# Nanobody substitutions against a Pinibacter acyl-CoA thioesterase

The binder covers a patch of the Pinibacter acyl-CoA thioesterase made of β-strands bordered by loops and helices. The binder is a nanobody (VHH) with three variable loops, CDR1 to CDR3.

Target sequence: MQEPVGDVYAHTIAVEANDIDELGHVNNIVYVRWVQEAAAAHWNYLADEETKRENAWVVVRHEIDYLSPALISDDVVAKTWVGESGGAKSVRYVDVCSATGKIFAKAKTTWCLLSAQNMRPKRIDEKMLAVLFKK

Starting nanobody sequence: QVQLQESGGGLVQPGGSLRLSCAASGRISIGPLMSWFRQAPGKEREFVAVAGTPGGRSFYADSVQGRFTVSRDDAKNTVYLQMNSLKPEDTAVYYCAIEVGPSPRDSETYWGQGTQVTVSA

Computed backbone of the complex, before any changes:
Amino acid sequence: MQEPVGDVYAHTIAVEANDIDELGHVNNIVYVRWVQEAAAAHWNYLADEETKRENAWVVVRHEIDYLSPALISDDVVAKTWVGESGGAKSVRYVDVCSATGKIFAKAKTTWCLLSAQNMRPKRIDEKMLAVLFKK
Amino acid sequence: QVQLQESGGGLVQPGGSLRLSCAASGRISIGPLMSWFRQAPGKEREFVAVAGTPGGRSFYADSVQGRFTVSRDDAKNTVYLQMNSLKPEDTAVYYCAIEVGPSPRDSETYWGQGTQVTVSA
């Protein structure tokens, strides 16, 4: 059985002082922002201007495992790729890592495709699949 | 199968500059992690820099911050390292690395053969 997955896109992230909680660690809420930023960066690279104008994505579910705390001193890379896509939904994975490969968090996010004109769900057709899995 | 070829190393005086290049060929994905590492004799390989993708920033080891600049040309699948204000401590074999694959959990890291940088008076 073949699993259709996209190639990995590496999004680099600067840790800011405001990201740090009272324990001296990156606040768990910040990882959600990073996951969404990585998704947006990858989408912006994949899609042309017309595709971006015609389509919007909204999150319907985040699943995040927090494995090791990131610190202000860490160089953070969010590595993201598209997984199973069908109907109006697309699964996206994000691994939040240090530049040297230490894993801070693993995320699985379900995105829903909307028409930008009416904000209603629309089917991920073959044209959109070609964008999401662009080689 | 990805193949990496570094170039641009050599002998340089302290304070000098070198520009390293690393060209990747074969099956390359869009937006891969591209980075530089180095290894001095008798030491472990250490991180030097990660080239940012569009919209992201580049990261540098503290020892090279402000002196080295990493960049990438995705159309040519090439990563560059501009090394300025070189010091004897920068003497090492410099390796480029590219991570490709369906996920970081199943991805492969490809390494070049390395290019020697020697900084001596």
């Amino acid at each position: 059985m073949q699993e259709p997955v996209g190639d990995v896109y590496a999004h680099t992230i600067a840790v800011e002082a405001n990201d740090i909680d009272e324990l001296g660690h990156v606040n768990n809420i910040v990882y959600v922002r990073w996951v969404q930023e990585a998704a947006a960066a990858h989408w912006n690279y994949l899609a042309d201007e017309e595709t971006k104008r015609e389509n919007a994505w909204v999150v319907v579910r985040h699943e995040i495992d927090y494995l090791s705390p990131a610190l202000i001193s860490d160089d953070v890379v969010a590595k993201t790729w598209v997984g199973e896509s069908g109907g109006a939904k697309s699964v996206r994975y994000v691994d939040v890592c240090s530049a040297t490969g230490k894993i801070f968090a693993k995320a699985k996010t379900t995105w829903c495709l909307l028409s930008a004109q009416n904000m209603r769900p629309k089917r991920i057709d073959e044209k959109m699949l070609a964008v999401l899995f662009k080689k | 199968q990805v193949q990496l070829q570094e170039s641009g190393g050599g002998l340089v005086q302290p304070g000098g500059s070198l520009r390293l290049s690393c060209a990747a060929s074969g099956r390359i994905s869009i937006g891969p992690l591209m980075s530089w590492f180095r290894q001095a004799p008798g030491k472990e390989r250490e991180f030097v820099a990660v080239a940012g993708t569009p919209g992201g920033r580049s990261f540098y080891a503290d020892s090279v911050q402000g002196r080295f600049t990493v960049s990438r040309d995705d159309a040519k699948n090439t990563v560059y390292l501009q090394m300025n204000s070189l010091k004897p401590e920068d003497t090492a074999v410099y390796y480029c690395a590219i991570e490709v694959g369906p996920s970081p959990r199943d991805s492969e890291t490809y390494w070049g053969q390395g290019t020697q940088v020697t900084v001596s008076a």

All structures and binding effects here are model predictions, and experiments might show otherwise. Numbering runs sequentially along each chain rather than by an antibody scheme, and residues belong to the binder unless marked as the target's. Each mutant is made from and compared with the template, the best design so far.

## 1. L33V

L33V shortens a CDR1 side chain whose partners are unknown, because the starting design cannot be placed reliably on the target. Its predicted effect is to reduce binding. The mutant cannot be placed either, so no contacts explain the loss.

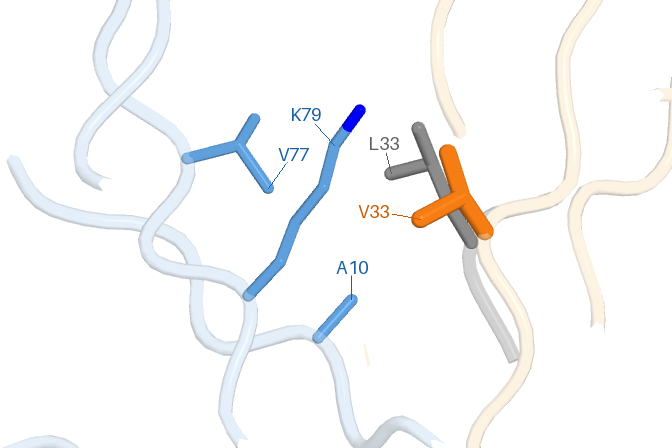
L33V is shown with target A10, V77 and K79, with the old side chain gray, the new one orange and target residues blue. Each close-up shows one of several predicted models, with close polar atoms joined by dashes; a bond that most other predictions lack is treated as absent in the text.

## 2. R27D, T53F and P102I

These substitutions change a residue in each CDR, none with known contacts. Following them, modelled binding is reduced. The binding mode remains uncertain and offers no explanation, and the starting design stays the template.

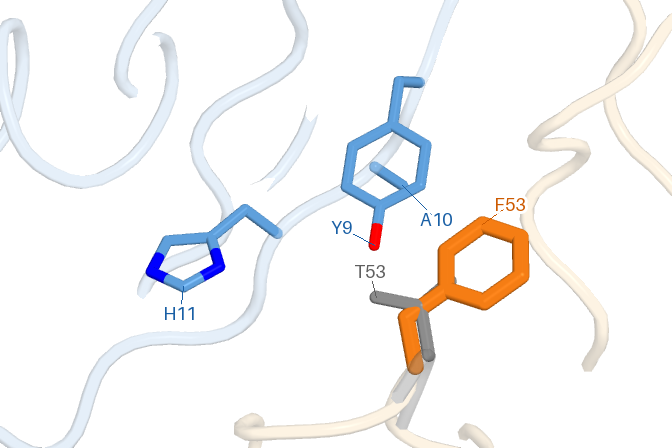
T53F is shown with target Y9, A10 and H11.

## 3. T53N, R57K and S103T

T53N and R57K alter CDR2 and S103T alters CDR3, again without known prior contacts. The set greatly improves predicted affinity and becomes the template.

A well-defined complex now appears. N53 rests against target Y9 and hydrogen-bonds to the backbone of target A10. K57 forms a backbone-to-backbone hydrogen bond with target T12 and lies against target I13 and A14, while T103 meets target V5 and W81. Hydrogen bonding along this strand probably fixes the binder's position, though no single substitution can be credited.

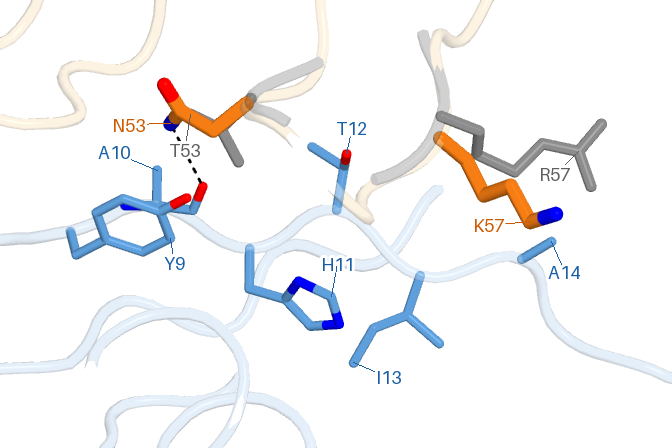
R57K and T53N are shown with target Y9 through A14.

## 4. S29R, P54V and G55N

In CDR1, S29 contacts target D7. In CDR2, the P54 backbone hydrogen-bonds to target Y9 and G55 grazes target H11. The predicted effect of replacing all three is much weaker binding. No dependable placement survives, perhaps because the changes reshape the proline-glycine turn or crowd the interface.

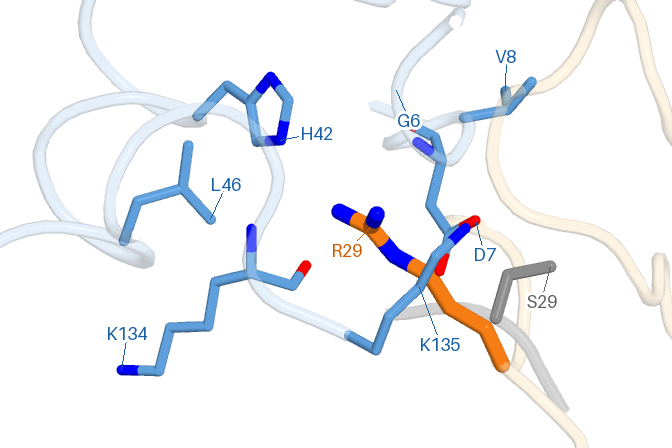
S29R, laid onto the template's pose, is shown near target D7, H42, L46 and K134.

## 5. L33Q, G55S and G101I

L33 sits against target A10 and V77, while G55 and CDR3 residue G101 brush target H11 and V8, respectively. After these substitutions, computed binding falls sharply. The complex is no longer well defined. A polar glutamine may suit the nonpolar patch poorly, but either lost glycine could also matter.

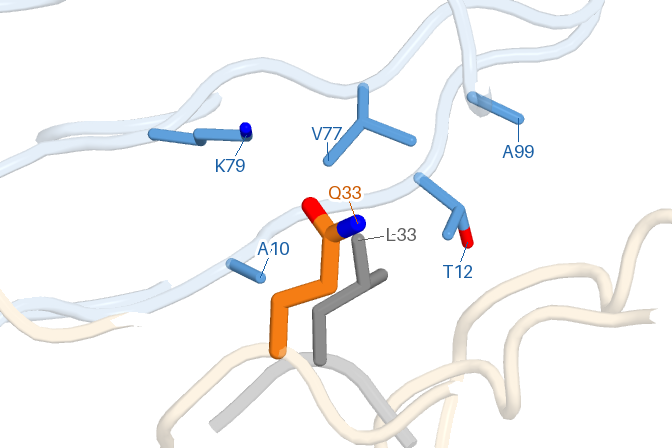
L33Q is shown with target A10, T12, V77 and K79.

## 6. G31Y

G31 in CDR1 makes a backbone-to-backbone hydrogen bond with target A10. Tyrosine here greatly weakens predicted affinity.

Y31 leans on target Y9, but that bond disappears, as does the backbone pairing of K57 with target T12. S29 and F59 also lose contacts, while F47 reaches target A99 and T100. Glycine probably permits a close approach to the strand that a bulky ring prevents.

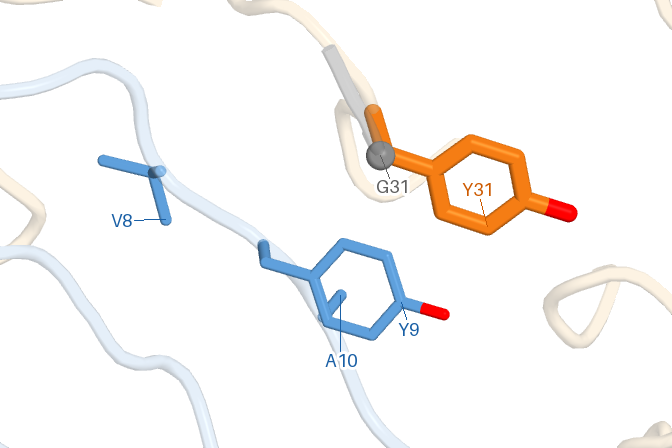
G31Y is shown with target V8, Y9 and A10.

## 7. F59I

F59 in CDR2 covers target T12, I13, D75 and V76. What isoleucine does to modelled binding is reduce it. I59 retains target T12 and D75 but loses I13 and V76, suggesting that the smaller, branched side chain cannot span the same surface as the ring.

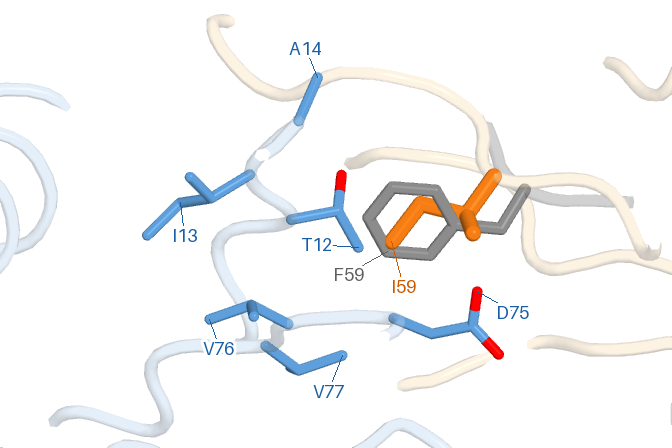
F59I is shown with target T12, I13, D75 and V76.

## 8. G52N

G52 in CDR2 makes only glancing contact with target T12. Following G52N, predicted binding is greatly reduced. The mutant has no reliable placement. A lightly contacting glycine does not necessarily mark free space, and this one may be needed for clearance or loop shape.

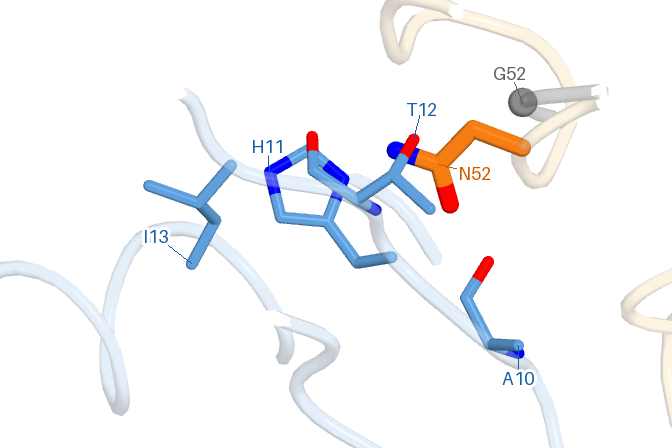
G52N, laid onto the template's pose, is shown with target A10 through I13.

## 9. G31D, L33K and G55D

Charges replace G31, which bonds to the target A10 backbone, L33, which contacts target A10 and V77, and G55, which skims target H11. The combination severely weakens computed affinity. The binding mode becomes uncertain, plausibly because burying charges against backbone and nonpolar groups is costly.

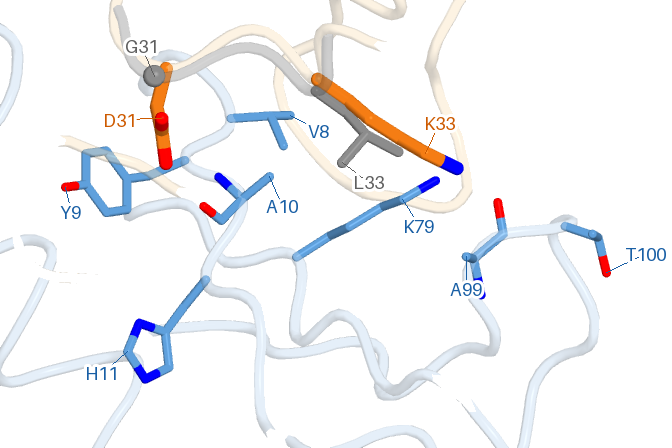
L33K and G31D, laid onto the template's pose, are shown near target V8, Y9, A10 and K79.

## 10. F59K

F59K exchanges the ring lying over target T12, I13, D75 and V76 for a flexible, positive side chain. Its predicted effect is a large loss of binding. The nanobody can no longer be positioned with confidence. Any attraction to target D75 apparently fails to replace the ring's packing.

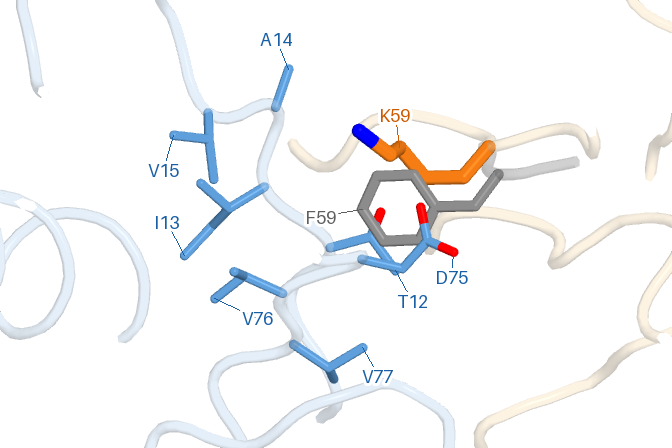
F59K is shown with target T12, I13, D75 and V76.

## 11. G31I and G55S

G31 pairs with the target A10 backbone, and G55 lightly touches target H11. Following both substitutions, modelled binding is reduced.

I31 contacts target V8 and S55 grazes target Y9. Despite added packing by F47 and F59, the backbone pairings with target A10 and T12 are lost. The resemblance to G31Y suggests that bulk at position 31 is responsible, although G55S may contribute.

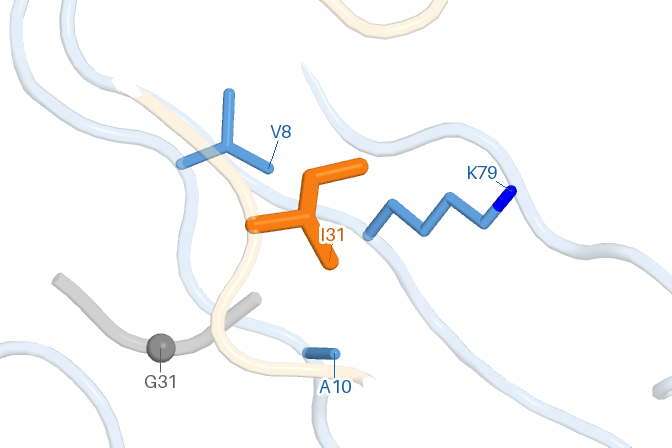
G31I is shown with target V8, A10 and K79, with the old binder laid onto the new pose.

## 12. I30R and P102L

I30 in CDR1 rests on target Y45 and K135, while P102 in CDR3 skims target V5 through V8 and W81. The pair improves predicted affinity, and this mutant becomes the template.

R30 forms a salt bridge with target D7 and hydrogen-bonds to it through its own backbone, whereas L102 only brushes target G6 and D7. The new bonds plausibly outweigh R30's proximity to positive target K134 and some lost CDR3 packing. R105 also ceases to sit near like-charged target K106, so the gain cannot be assigned to R30 alone.

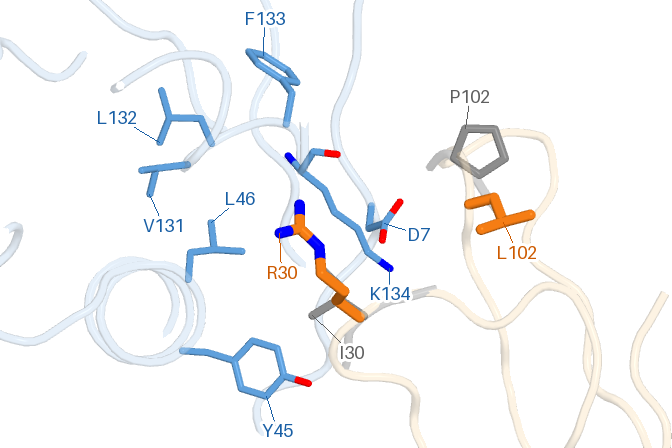
I30R and P102L are shown with target D7, Y45, L46 and K134.

## 13. R30G and K57R

R30 bridges to target D7, and K57 bonds to target T12 while contacting target I13 and A14. The computed effect of replacing both is weaker binding.

The G30 backbone bonds to target Y45, and R57 keeps the bonding to target T12 but loses target I13. S29 and G31 gain hydrogen bonds, while P54 loses its hold on target Y9 and Y45. That loss and the missing salt bridge are likely contributors.

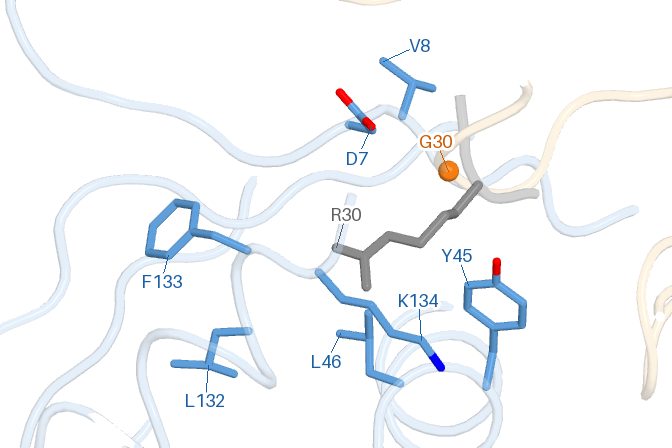
R30G is shown with target D7, Y45 and K134.

## 14. S29I, R30W and F59L

S29 and R30 both engage target D7, and F59 spans target T12, I13, D75 and V76. After these substitutions, predicted binding is greatly reduced.

I29 and W30 still touch target D7, and W30 also meets target Y45 and K134, but the salt bridge is gone. L59, like I59, misses target I13 and V76. Nonpolar neighbours probably serve the aspartate poorly, compounding the loss of phenylalanine.

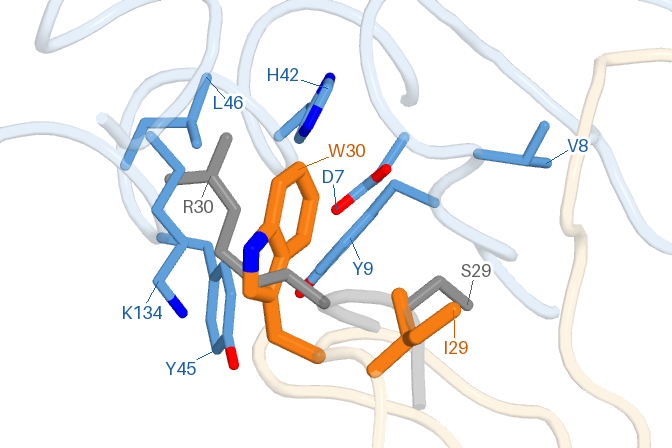
R30W and S29I are shown with target D7, Y9, Y45 and K134.

## 15. S58N

S58 in CDR2 has no persistent contact with the target. Asparagine here improves predicted affinity and is carried into the template. N58 has no lasting target partner either, so the contacts do not explain the gain.

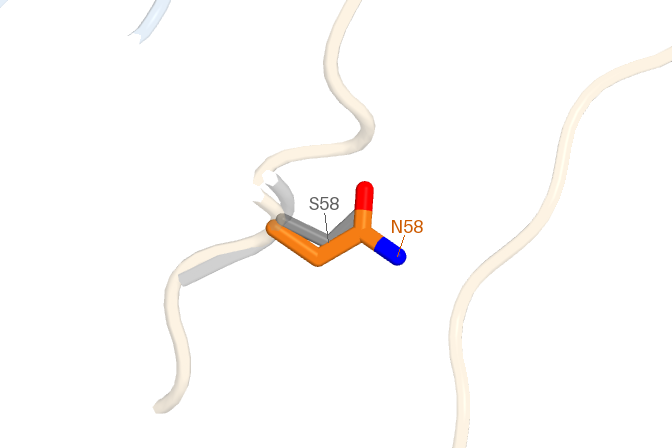
S58N is shown with no target residue close enough to draw.

## 16. G56E, K57A and L102I

G56 in CDR2 grazes target H11 and T12, K57 engages target T12 through A14, and L102 brushes target V5 through D7. The modelled effect of the three substitutions is to reduce binding.

E56 hydrogen-bonds to target Y9, H11 and the T12 backbone, while I102 remains peripheral. A57 keeps a hydrogen bond to target T12 but loses the backbone pairing and the contact with target I13, and P54 leaves target Y45. The new polar bonds apparently do not repay these losses.

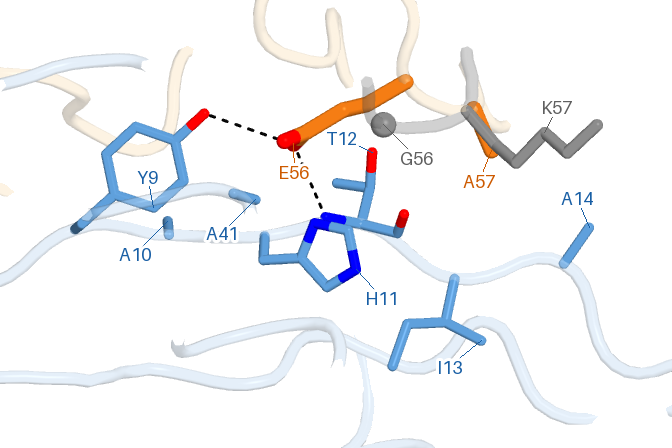
K57A and G56E are shown with target Y9 through A14.

## 17. P54G, N58S and G101I

P54 engages target Y9 and Y45, N58 has no steady partner, and G101 in this template pairs with the target V8 backbone. Following these substitutions, computed binding drops steeply.

The binder shifts, and neither G54 nor S58 holds the target. I101 packs against target V5, V8 and W81 without the backbone bond, and R30 loses its backbone bond to target D7. A looser CDR2, a bulkier CDR3 and the reversal of S58N may all contribute.

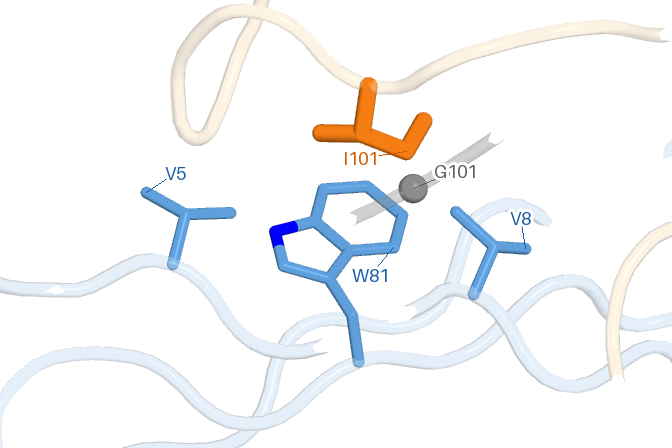
G101I is shown with target V5, V8 and W81, with the old binder laid onto the new pose.

## 18. R30I, P54S and G101I

R30 bridges to target D7, P54 contacts target Y9 and Y45, and G101 bonds to target V8. Replacing them greatly weakens predicted affinity.

I30 keeps the backbone bond to target D7 but cannot form a salt bridge, and S54 only grazes target Y9 and A41. I101 trades its hydrogen bond for packing against target V8 and K79, and G31 loses its pairing with target A10. Nonpolar contact seems a poor substitute for these directional bonds.

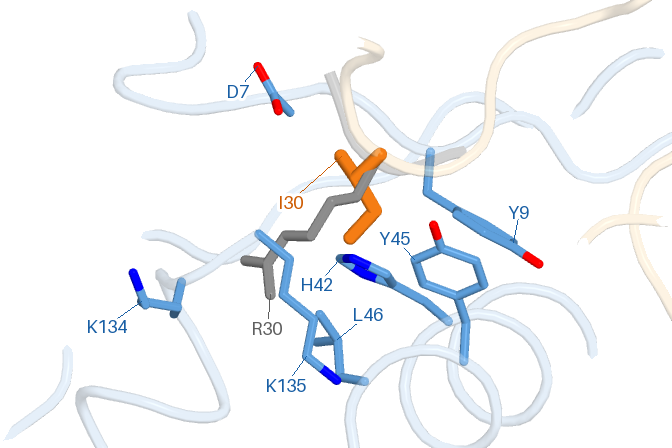
R30I is shown with target D7, Y9, Y45 and K134.

## The best design and what the target favors

The best design is mutant 15, which carries I30R, T53N, R57K, S58N, P102L and S103T. It is predicted to bind far better than the start, with a confidently modelled interface.

Final sequence: QVQLQESGGGLVQPGGSLRLSCAASGRISRGPLMSWFRQAPGKEREFVAVAGNPGGKNFYADSVQGRFTVSRDDAKNTVYLQMNSLKPEDTAVYYCAIEVGLTPRDSETYWGQGTQVTVSA

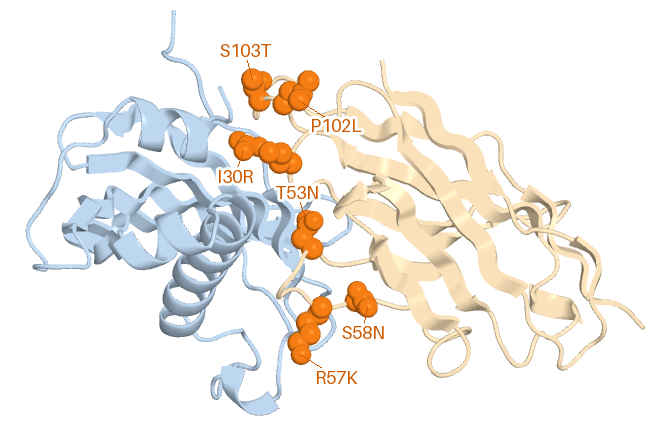
The final complex is shown with the target pale blue, the binder pale orange and side chains that differ from the start as orange spheres.

The predictions favor a binder that hydrogen-bonds along the target's backbone, with G101 at target V8, G31 and the N53 side chain at target A10, and K57 at target T12. Around these bonds, they favor a positive R30 beside target D7, a rigid P54 at target Y9 and Y45, a nonpolar L33 over target A10, and an aromatic F59 reaching target I13 and V76. N58 helps for reasons unseen. E99 forms a salt bridge with target K79 and P104 covers target V5, V8 and W81, though neither is tested by substitution.

The predictions argue against bulk at position 31, asparagine at 52, and aliphatic or charged replacements for F59. They also disfavor polar residues at 33 and replacing R30, P54, G55 or G101, although that evidence comes only from combined substitutions. On this surface, extra side-chain contacts are not expected to compensate for broken backbone pairing.